# Mutating a nanobody against the chaperone Skp

A lone aspartate is the only acidic residue in this mostly helical binding site, which is otherwise rich in hydrophobic side chains and glutamines. The site belongs to Skp from Mucilaginibacter, a periplasmic chaperone for outer membrane proteins. Nothing here has been assayed; all structures and effects on binding are a model's predictions.

Target sequence: MRKLFKVTLLALSLLFVGKFSNAQSKIGYVDFQSIVSQMPEAKTIKPQIDAYQKQFVTQLTAMNNELQTKGKAFQDQSKTMTDAVKATKQAELQDLQKKMQDYQATAQQQVDAKSNELVKPVTDKARAAVNDVAKEKGVNYVLDSSQGSALLVSNDGTDLTASVKTKLGIK

Starting nanobody: QVQLAESGGGLVQPGGSLRLSCSASGGTDDIYAMGWYRQAPGKQRELVASIRNGIIVTTNYADSVKGRFTISRDNVEKRVYLEMNNLKPEDTAVYYCNAKGILVEYWGQGTQVTVSS

In silico complex, binder last:
Amino acid sequence: MRKLFKVTLLALSLLFVGKFSNAQSKIGYVDFQSIVSQMPEAKTIKPQIDAYQKQFVTQLTAMNNELQTKGKAFQDQSKTMTDAVKATKQAELQDLQKKMQDYQATAQQQVDAKSNELVKPVTDKARAAVNDVAKEKGVNYVLDSSQGSALLVSNDGTDLTASVKTKLGIK
Amino acid sequence: QVQLAESGGGLVQPGGSLRLSCSASGGTDDIYAMGWYRQAPGKQRELVASIRNGIIVTTNYADSVKGRFTISRDNVEKRVYLEMNNLKPEDTAVYYCNAKGILVEYWGQGTQVTVSS
């Protein structure tokens, strides 16, 4: 009875030790911004955004040129205008300015949406590589160590940055 | 790698003025926006002002600084400035320069602005 109880307690405690050891988390960290900025896919994003926004820049330049031309004509001629003509010309200038502002806002939203569309697959690929390296190294949680992150001290963790770069085929 | 250096902080009386400067060096080709954030003790970092090279150059200001602060940029030297006028005690904070690339965001070390009698 006493010998069997002692053996059972020892066996049960050994099971708990294995369980607690398996529950301990290993923490890694990665400079995520360094990784994504060096991916070959990342280098193609800016040219694609520049090409996409060119149409909007062309239109806004035309609208600004019209505003400048009509504004100058109003200034040069306003002393000889009746009050009714002045009011009409001022309303035209205000309308053109409003249309230009509205177009710029809409165009910027479309450029931002295009940028997010182009960025997402790059960051998804980087995140997948981080996950794969974490699994290979037995790491449960990975913190971002990029400049400006909340991570102040990393002495206890494993730096995964070089391994993730290798997985992605970058330096 | 982009590095940001702030200058122009200091101690000033209420109603006074300061001009902050931030320069960017390194691989700056993909930077499309620069700006200023601030963090007072016990508060979260908040946007103060930003300037963006989008379709056209645009600026954005926090409501608390509109009409008092002006952001401007020197594209040739990759510098951004914050002209701060009519300063108030609630403007006391560490001011951080920020630069946004398409995939990467950069932060300066911060410069202290203190508005006190």

Numbering runs sequentially along each chain and follows no antibody scheme. In the starting binder's CDR2, R52 forms a salt bridge with the aspartate, target D112, while I55 lies against a hydrophobic patch around target F56. In CDR3, I102, L103 and V104 rest on other helical residues. Each mutant is made from, and compared with, the best design so far, called the working design.

Mutant 1. With I55V and I102R together, computed binding goes up. In CDR2, the shorter valine keeps target F56, L60 and A107 and the backbone hydrogen bond to Q108, but gives up V57 and V111. Its neighbor G54 gains a backbone hydrogen bond to target Q53. In CDR3, arginine still lies along target I45 and I49 and trades K46 for a hydrogen bond to S115. Neither mutation can be credited alone, and both are carried forward.

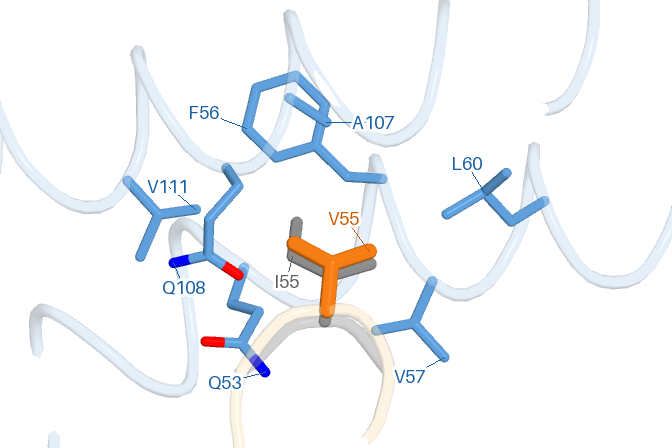
I55V among target Q53, F56, L60, A107 and Q108, with the old side chain gray, the new one orange and target residues blue. Here and below, any dashes link polar atoms that lie close in one sampled model; a bond that most other predictions lack is treated as absent in the text.

Mutant 2. Y106F, in CDR3, ranks higher and joins the working design. The tyrosine has no steady target contact, and phenylalanine, which lacks its hydroxyl, only grazes target Q33 and Q147. Nearby binder residues lose their packing against target S37, V122 and G148, so the contacts do not explain the gain.

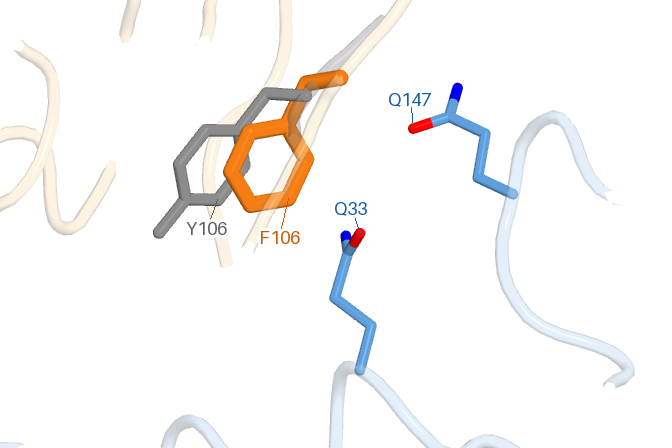
Y106F beside target Q33 and Q147.

Mutant 3. L103W ranks far lower and is discarded. The CDR3 leucine sits in a hydrophobic pocket formed by target V36, A42, I45 and V119. With tryptophan, the binder cannot be placed reliably, so its new contacts are unknown. The rigid double ring is probably too large for the pocket.

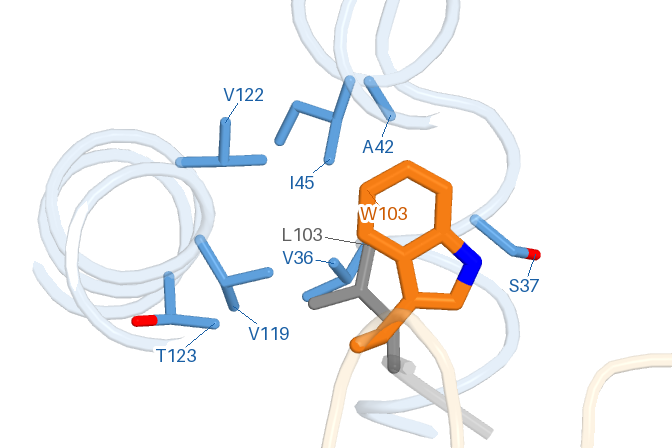
L103W with target V36, A42, I45, V119 and V122.

Mutant 4. V55I and F106Y restore two starting residues, and computed binding goes down. Isoleucine packs against target V111 in place of Q108, and binder G54 loses its hydrogen bond to target Q53. The tyrosine merely brushes target Q147. The share of each mutation is unknown, and the working design keeps V55 and F106.

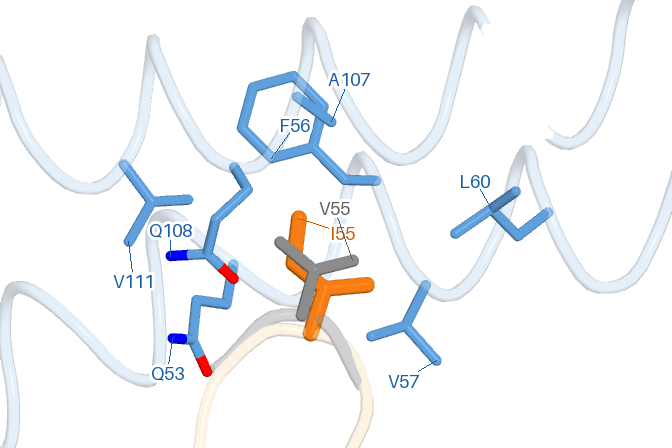
V55I with target Q53, F56, Q108 and V111.

Mutant 5. T58S leaves computed binding about the same. The CDR2 threonine only skims target Q104, and serine, a methyl group smaller, makes no steady contact. There seems to be little to lose in this pose, and T58 stays.

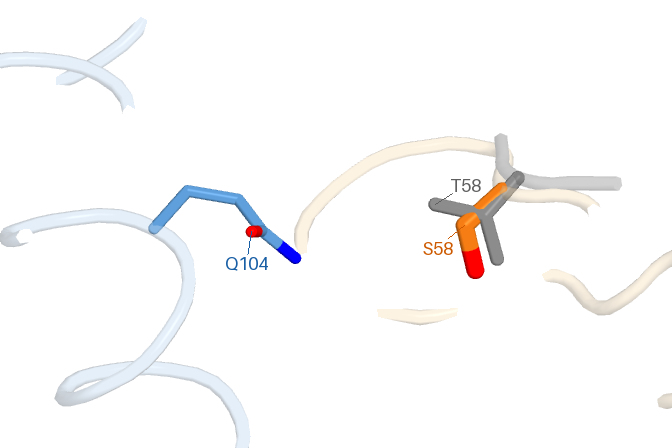
T58S near target Q104.

Mutant 6. V55L ranks lower and is not kept. Leucine retains target F56 and A107 and reaches V111, but no longer packs against L60 or Q108. As with isoleucine, the hydrogen bond from binder G54 to target Q53 disappears. This suggests that a side chain larger than valine changes how the loop sits against the helices.

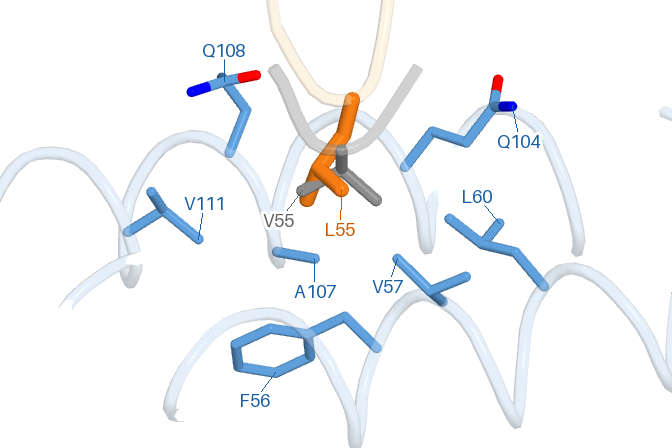
V55L among target F56, L60, A107, Q108 and V111.

Mutant 7. Computed binding goes down with E105S, so the CDR3 glutamate stays. Both residues make a backbone hydrogen bond to target Q33, and binder L103 even gains contact with target V122. The contacts do not account for the drop, although a longer-range effect of removing the charge is possible.

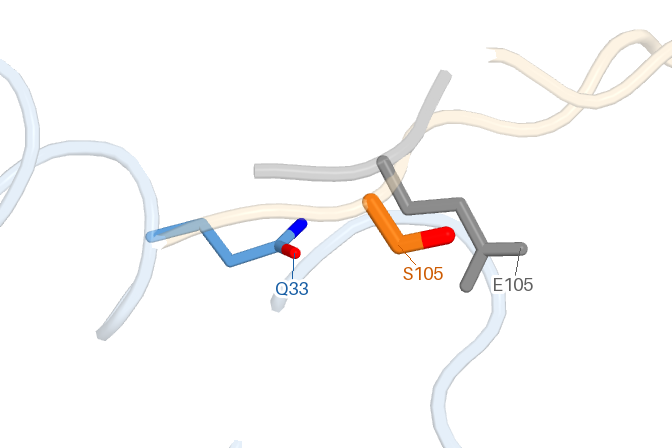
E105S beside target Q33.

Mutant 8. G54V ranks higher and becomes the working design. Glycine offers only its backbone hydrogen bond to target Q53, whereas valine packs against target Q108 and V111 and bonds to Q108 through its backbone. Binder V55 switches its own backbone bond from target Q108 to Q53 and leaves L60. Binder T58 gains a hydrogen bond to target Q108, and R102 gives up target I45 while forming a salt bridge with D112. The added side chain appears both to cover nonpolar surface and to reseat its neighbors.

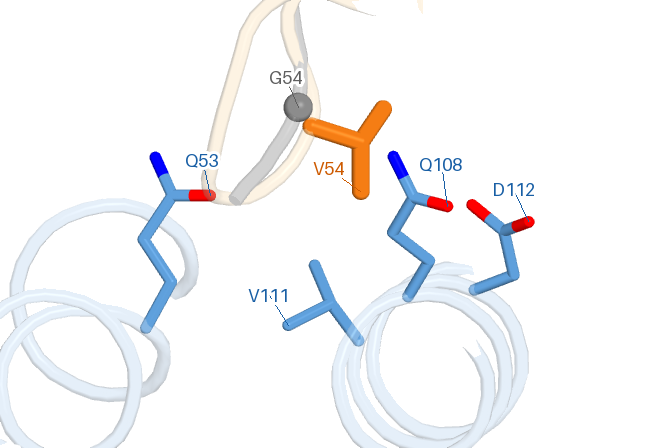
G54V with target Q53, Q108, V111 and D112.

Mutant 9. With D30I, in CDR1, computed binding goes down. The aspartate just reaches target K46, while isoleucine packs against both I45 and K46. A negative charge near that lysine may be worth more than the added packing, and D30 is retained.

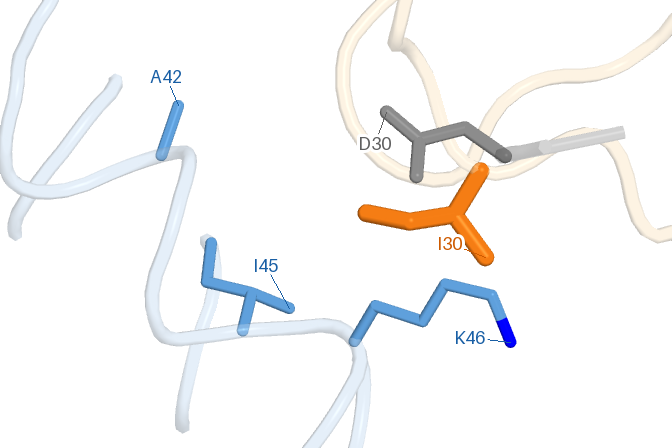
D30I near target A42, I45 and K46.

Mutant 10. The pair D29L and L103A ranks far lower, and neither is kept. In CDR1, position 29 exchanges a glancing contact with target K46 for one with S37. Alanine at 103 holds only target V119, losing V36, A42, I45 and V122, and binder R102 loses its hydrogen bond to target S115. The emptied pocket is the likelier cause, though this mutant does not isolate it.

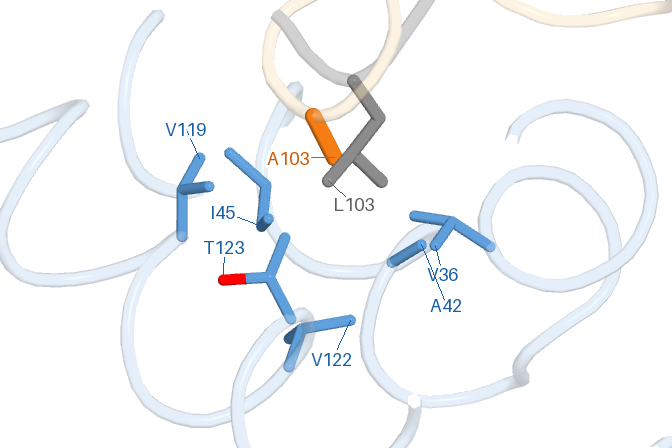
L103A among target V36, A42, I45, V119 and V122.

Mutant 11. V57E, in the binder's CDR2, ranks about level with the working design and is not adopted. Neither valine nor glutamate has a steady contact with the target, which probably explains why a new charge is tolerated here.

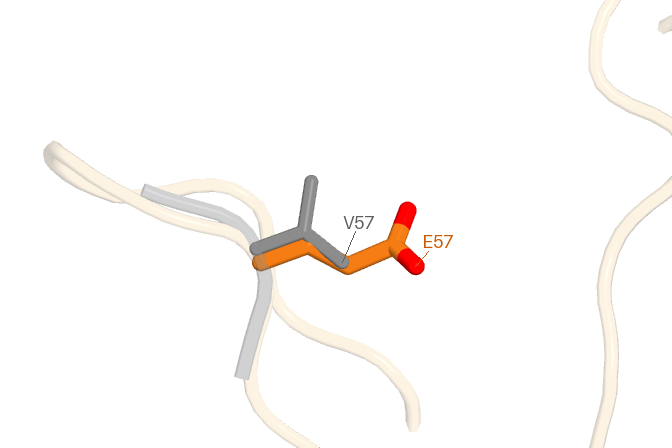
V57E in the binder, with no target residue close enough to be drawn.

Mutant 12. Computed binding is essentially unchanged by F106W, and F106 remains. Phenylalanine lightly touches target Q33 and Q147, and tryptophan only Q147, while binder framework residue W107 regains contact with target G148. This edge of the interface seems to have room for a larger ring without rewarding it.

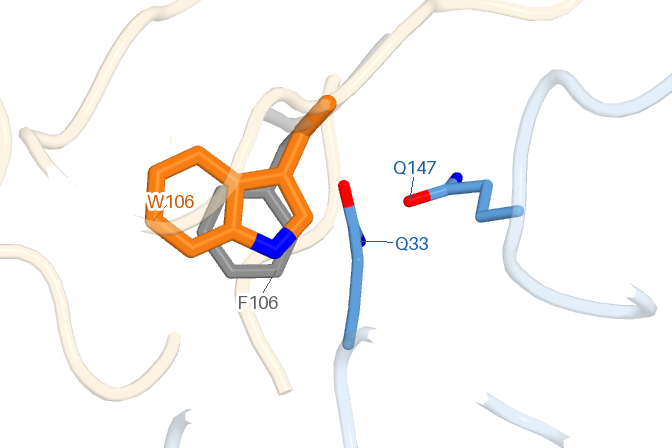
F106W beside target Q33 and Q147.

Mutant 13. V54N sends computed binding far down, and valine stays. Asparagine still contacts target V111 and adds a hydrogen bond to D112, but loses both the packing and the backbone bond with Q108. Binder R102 also loses target I49 and its hydrogen bond to S115. The new polar contact apparently cannot replace the fit that valine provides.

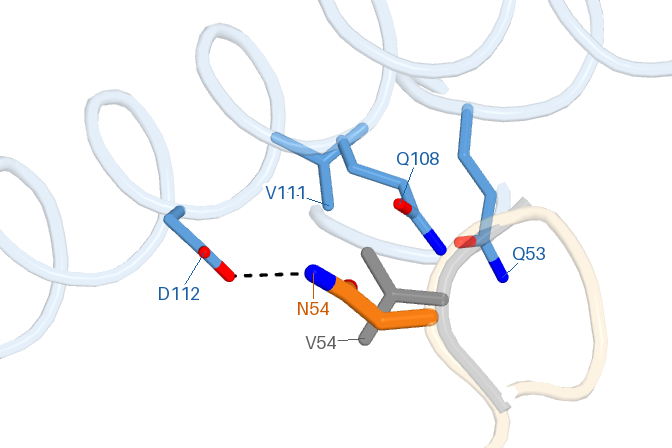
V54N with target Q53, Q108, V111 and D112.

Mutant 14. V104N makes little difference to the ranking and is left out. Valine and asparagine both lie against target Q33. This CDR3 position faces a polar side chain, which may be why it accepts either kind of residue.

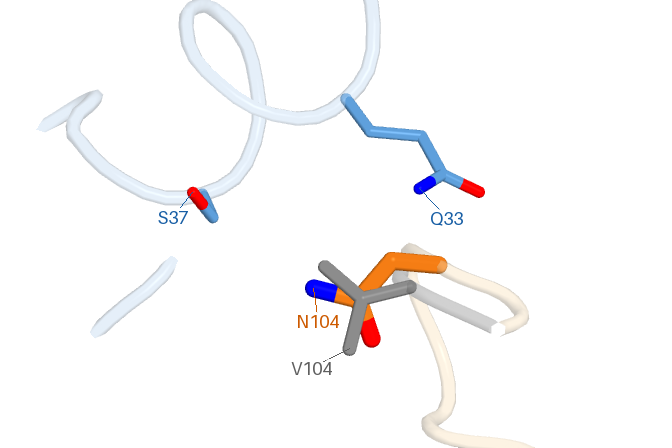
V104N beside target Q33 and S37.

Mutant 15. Combining I56L with R102L ranks lower, and both are dropped. In CDR2, leucine keeps target Q104 and adds L60. At 102, leucine touches only target K46, giving up the salt bridge to D112, the hydrogen bond to S115 and the packing against I49. The loss of arginine plausibly dominates, but neither mutation is tested alone.

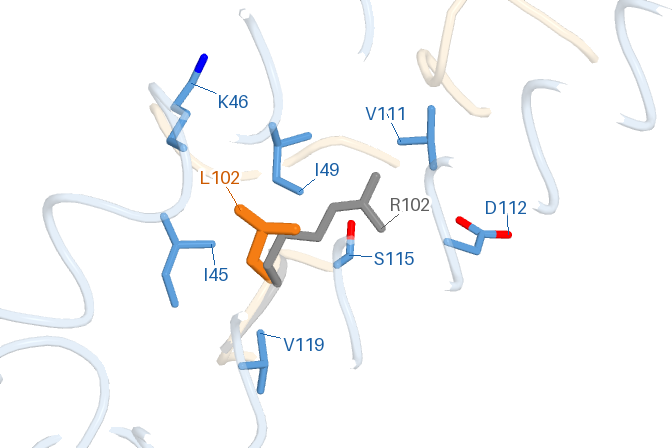
R102L with target K46, I49, D112 and S115.

Mutant 16. Computed binding goes down sharply with V55Q, which is set aside. Valine contacts target F56, V57, A107, Q108 and V111 and makes a backbone hydrogen bond to Q53; glutamine keeps only target V57. Binder V54 also loses its hold on target Q108 and V111. A long polar side chain seems ill suited to this hydrophobic patch, and to displace the loop from it.

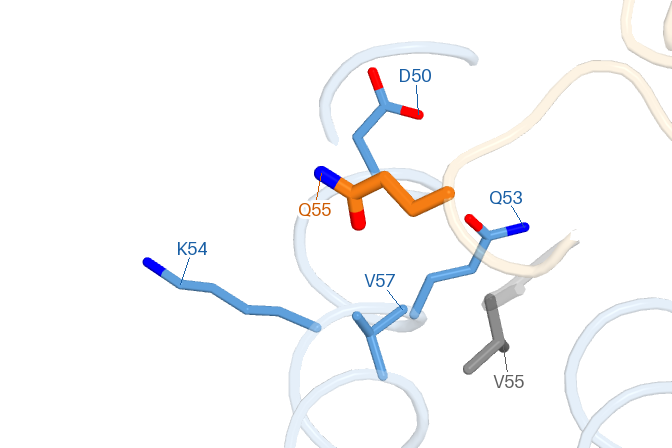
V55Q, with the old binder laid onto the new pose, near target D50, Q53, K54 and V57.

Mutant 17. L103Y with E105T ranks far lower and is not carried forward. In the working design, leucine fills its pocket and the glutamate's backbone bonds to target Q33; the mutant yields no trustworthy structure to compare. An aromatic ring at 103 may again be too bulky, but replacing E105 is also costly in mutant 7, so both mutations could contribute.

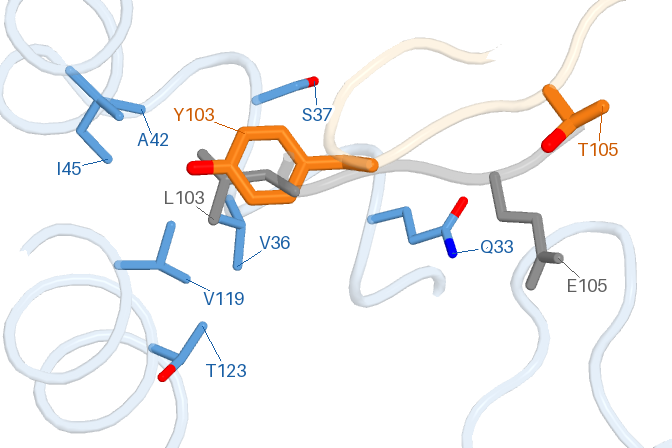
L103Y and E105T with target Q33, V36, A42, I45 and V119.

The best design overall is mutant 8, which carries G54V, I55V, I102R and Y106F. It ranks far higher than the start, and its interface is predicted with confidence.

Final nanobody: QVQLAESGGGLVQPGGSLRLSCSASGGTDDIYAMGWYRQAPGKQRELVASIRNVVIVTTNYADSVKGRFTISRDNVEKRVYLEMNNLKPEDTAVYYCNAKGRLVEFWGQGTQVTVSS

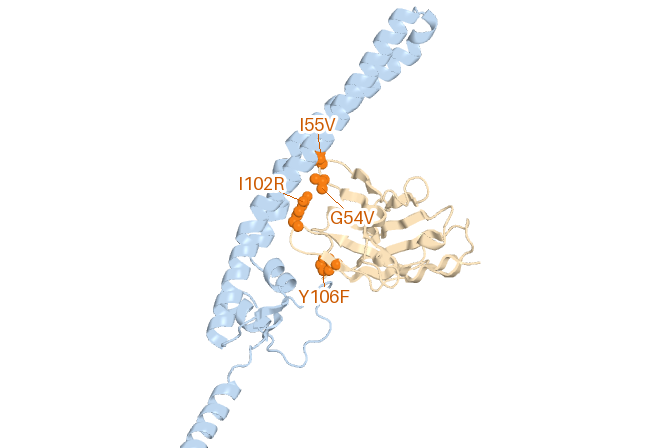
The whole final complex, with the target pale blue, the binder pale orange and the side chains that differ from the start as orange spheres.

Against this target, the predictions favor hydrophobic anchors of modest size in CDR2 and CDR3. Leucine suits position 103, in the pocket of target V36, A42, I45, V119 and V122. Valines suit 54 and 55, where they cover the patch around target F56, A107 and V111 while their backbones bond to Q108 and Q53. Polar contacts complete the modelled interface: binder R52 and R102 pair with target D112, R102 also bonds to S115, and T58 bonds to Q108. The support for R102 comes only from double mutants, and R52 is never varied.

The predictions also prefer D30, E105 and, at 106, phenylalanine or tryptophan to tyrosine, for reasons the contacts leave open. Binder positions 57 and 104 tolerate the polar residues tried. The changes to avoid are aromatic rings and probably very small residues at 103, polar amides at 54 or 55, side chains larger than valine at 55, and probably the loss of arginine at 102.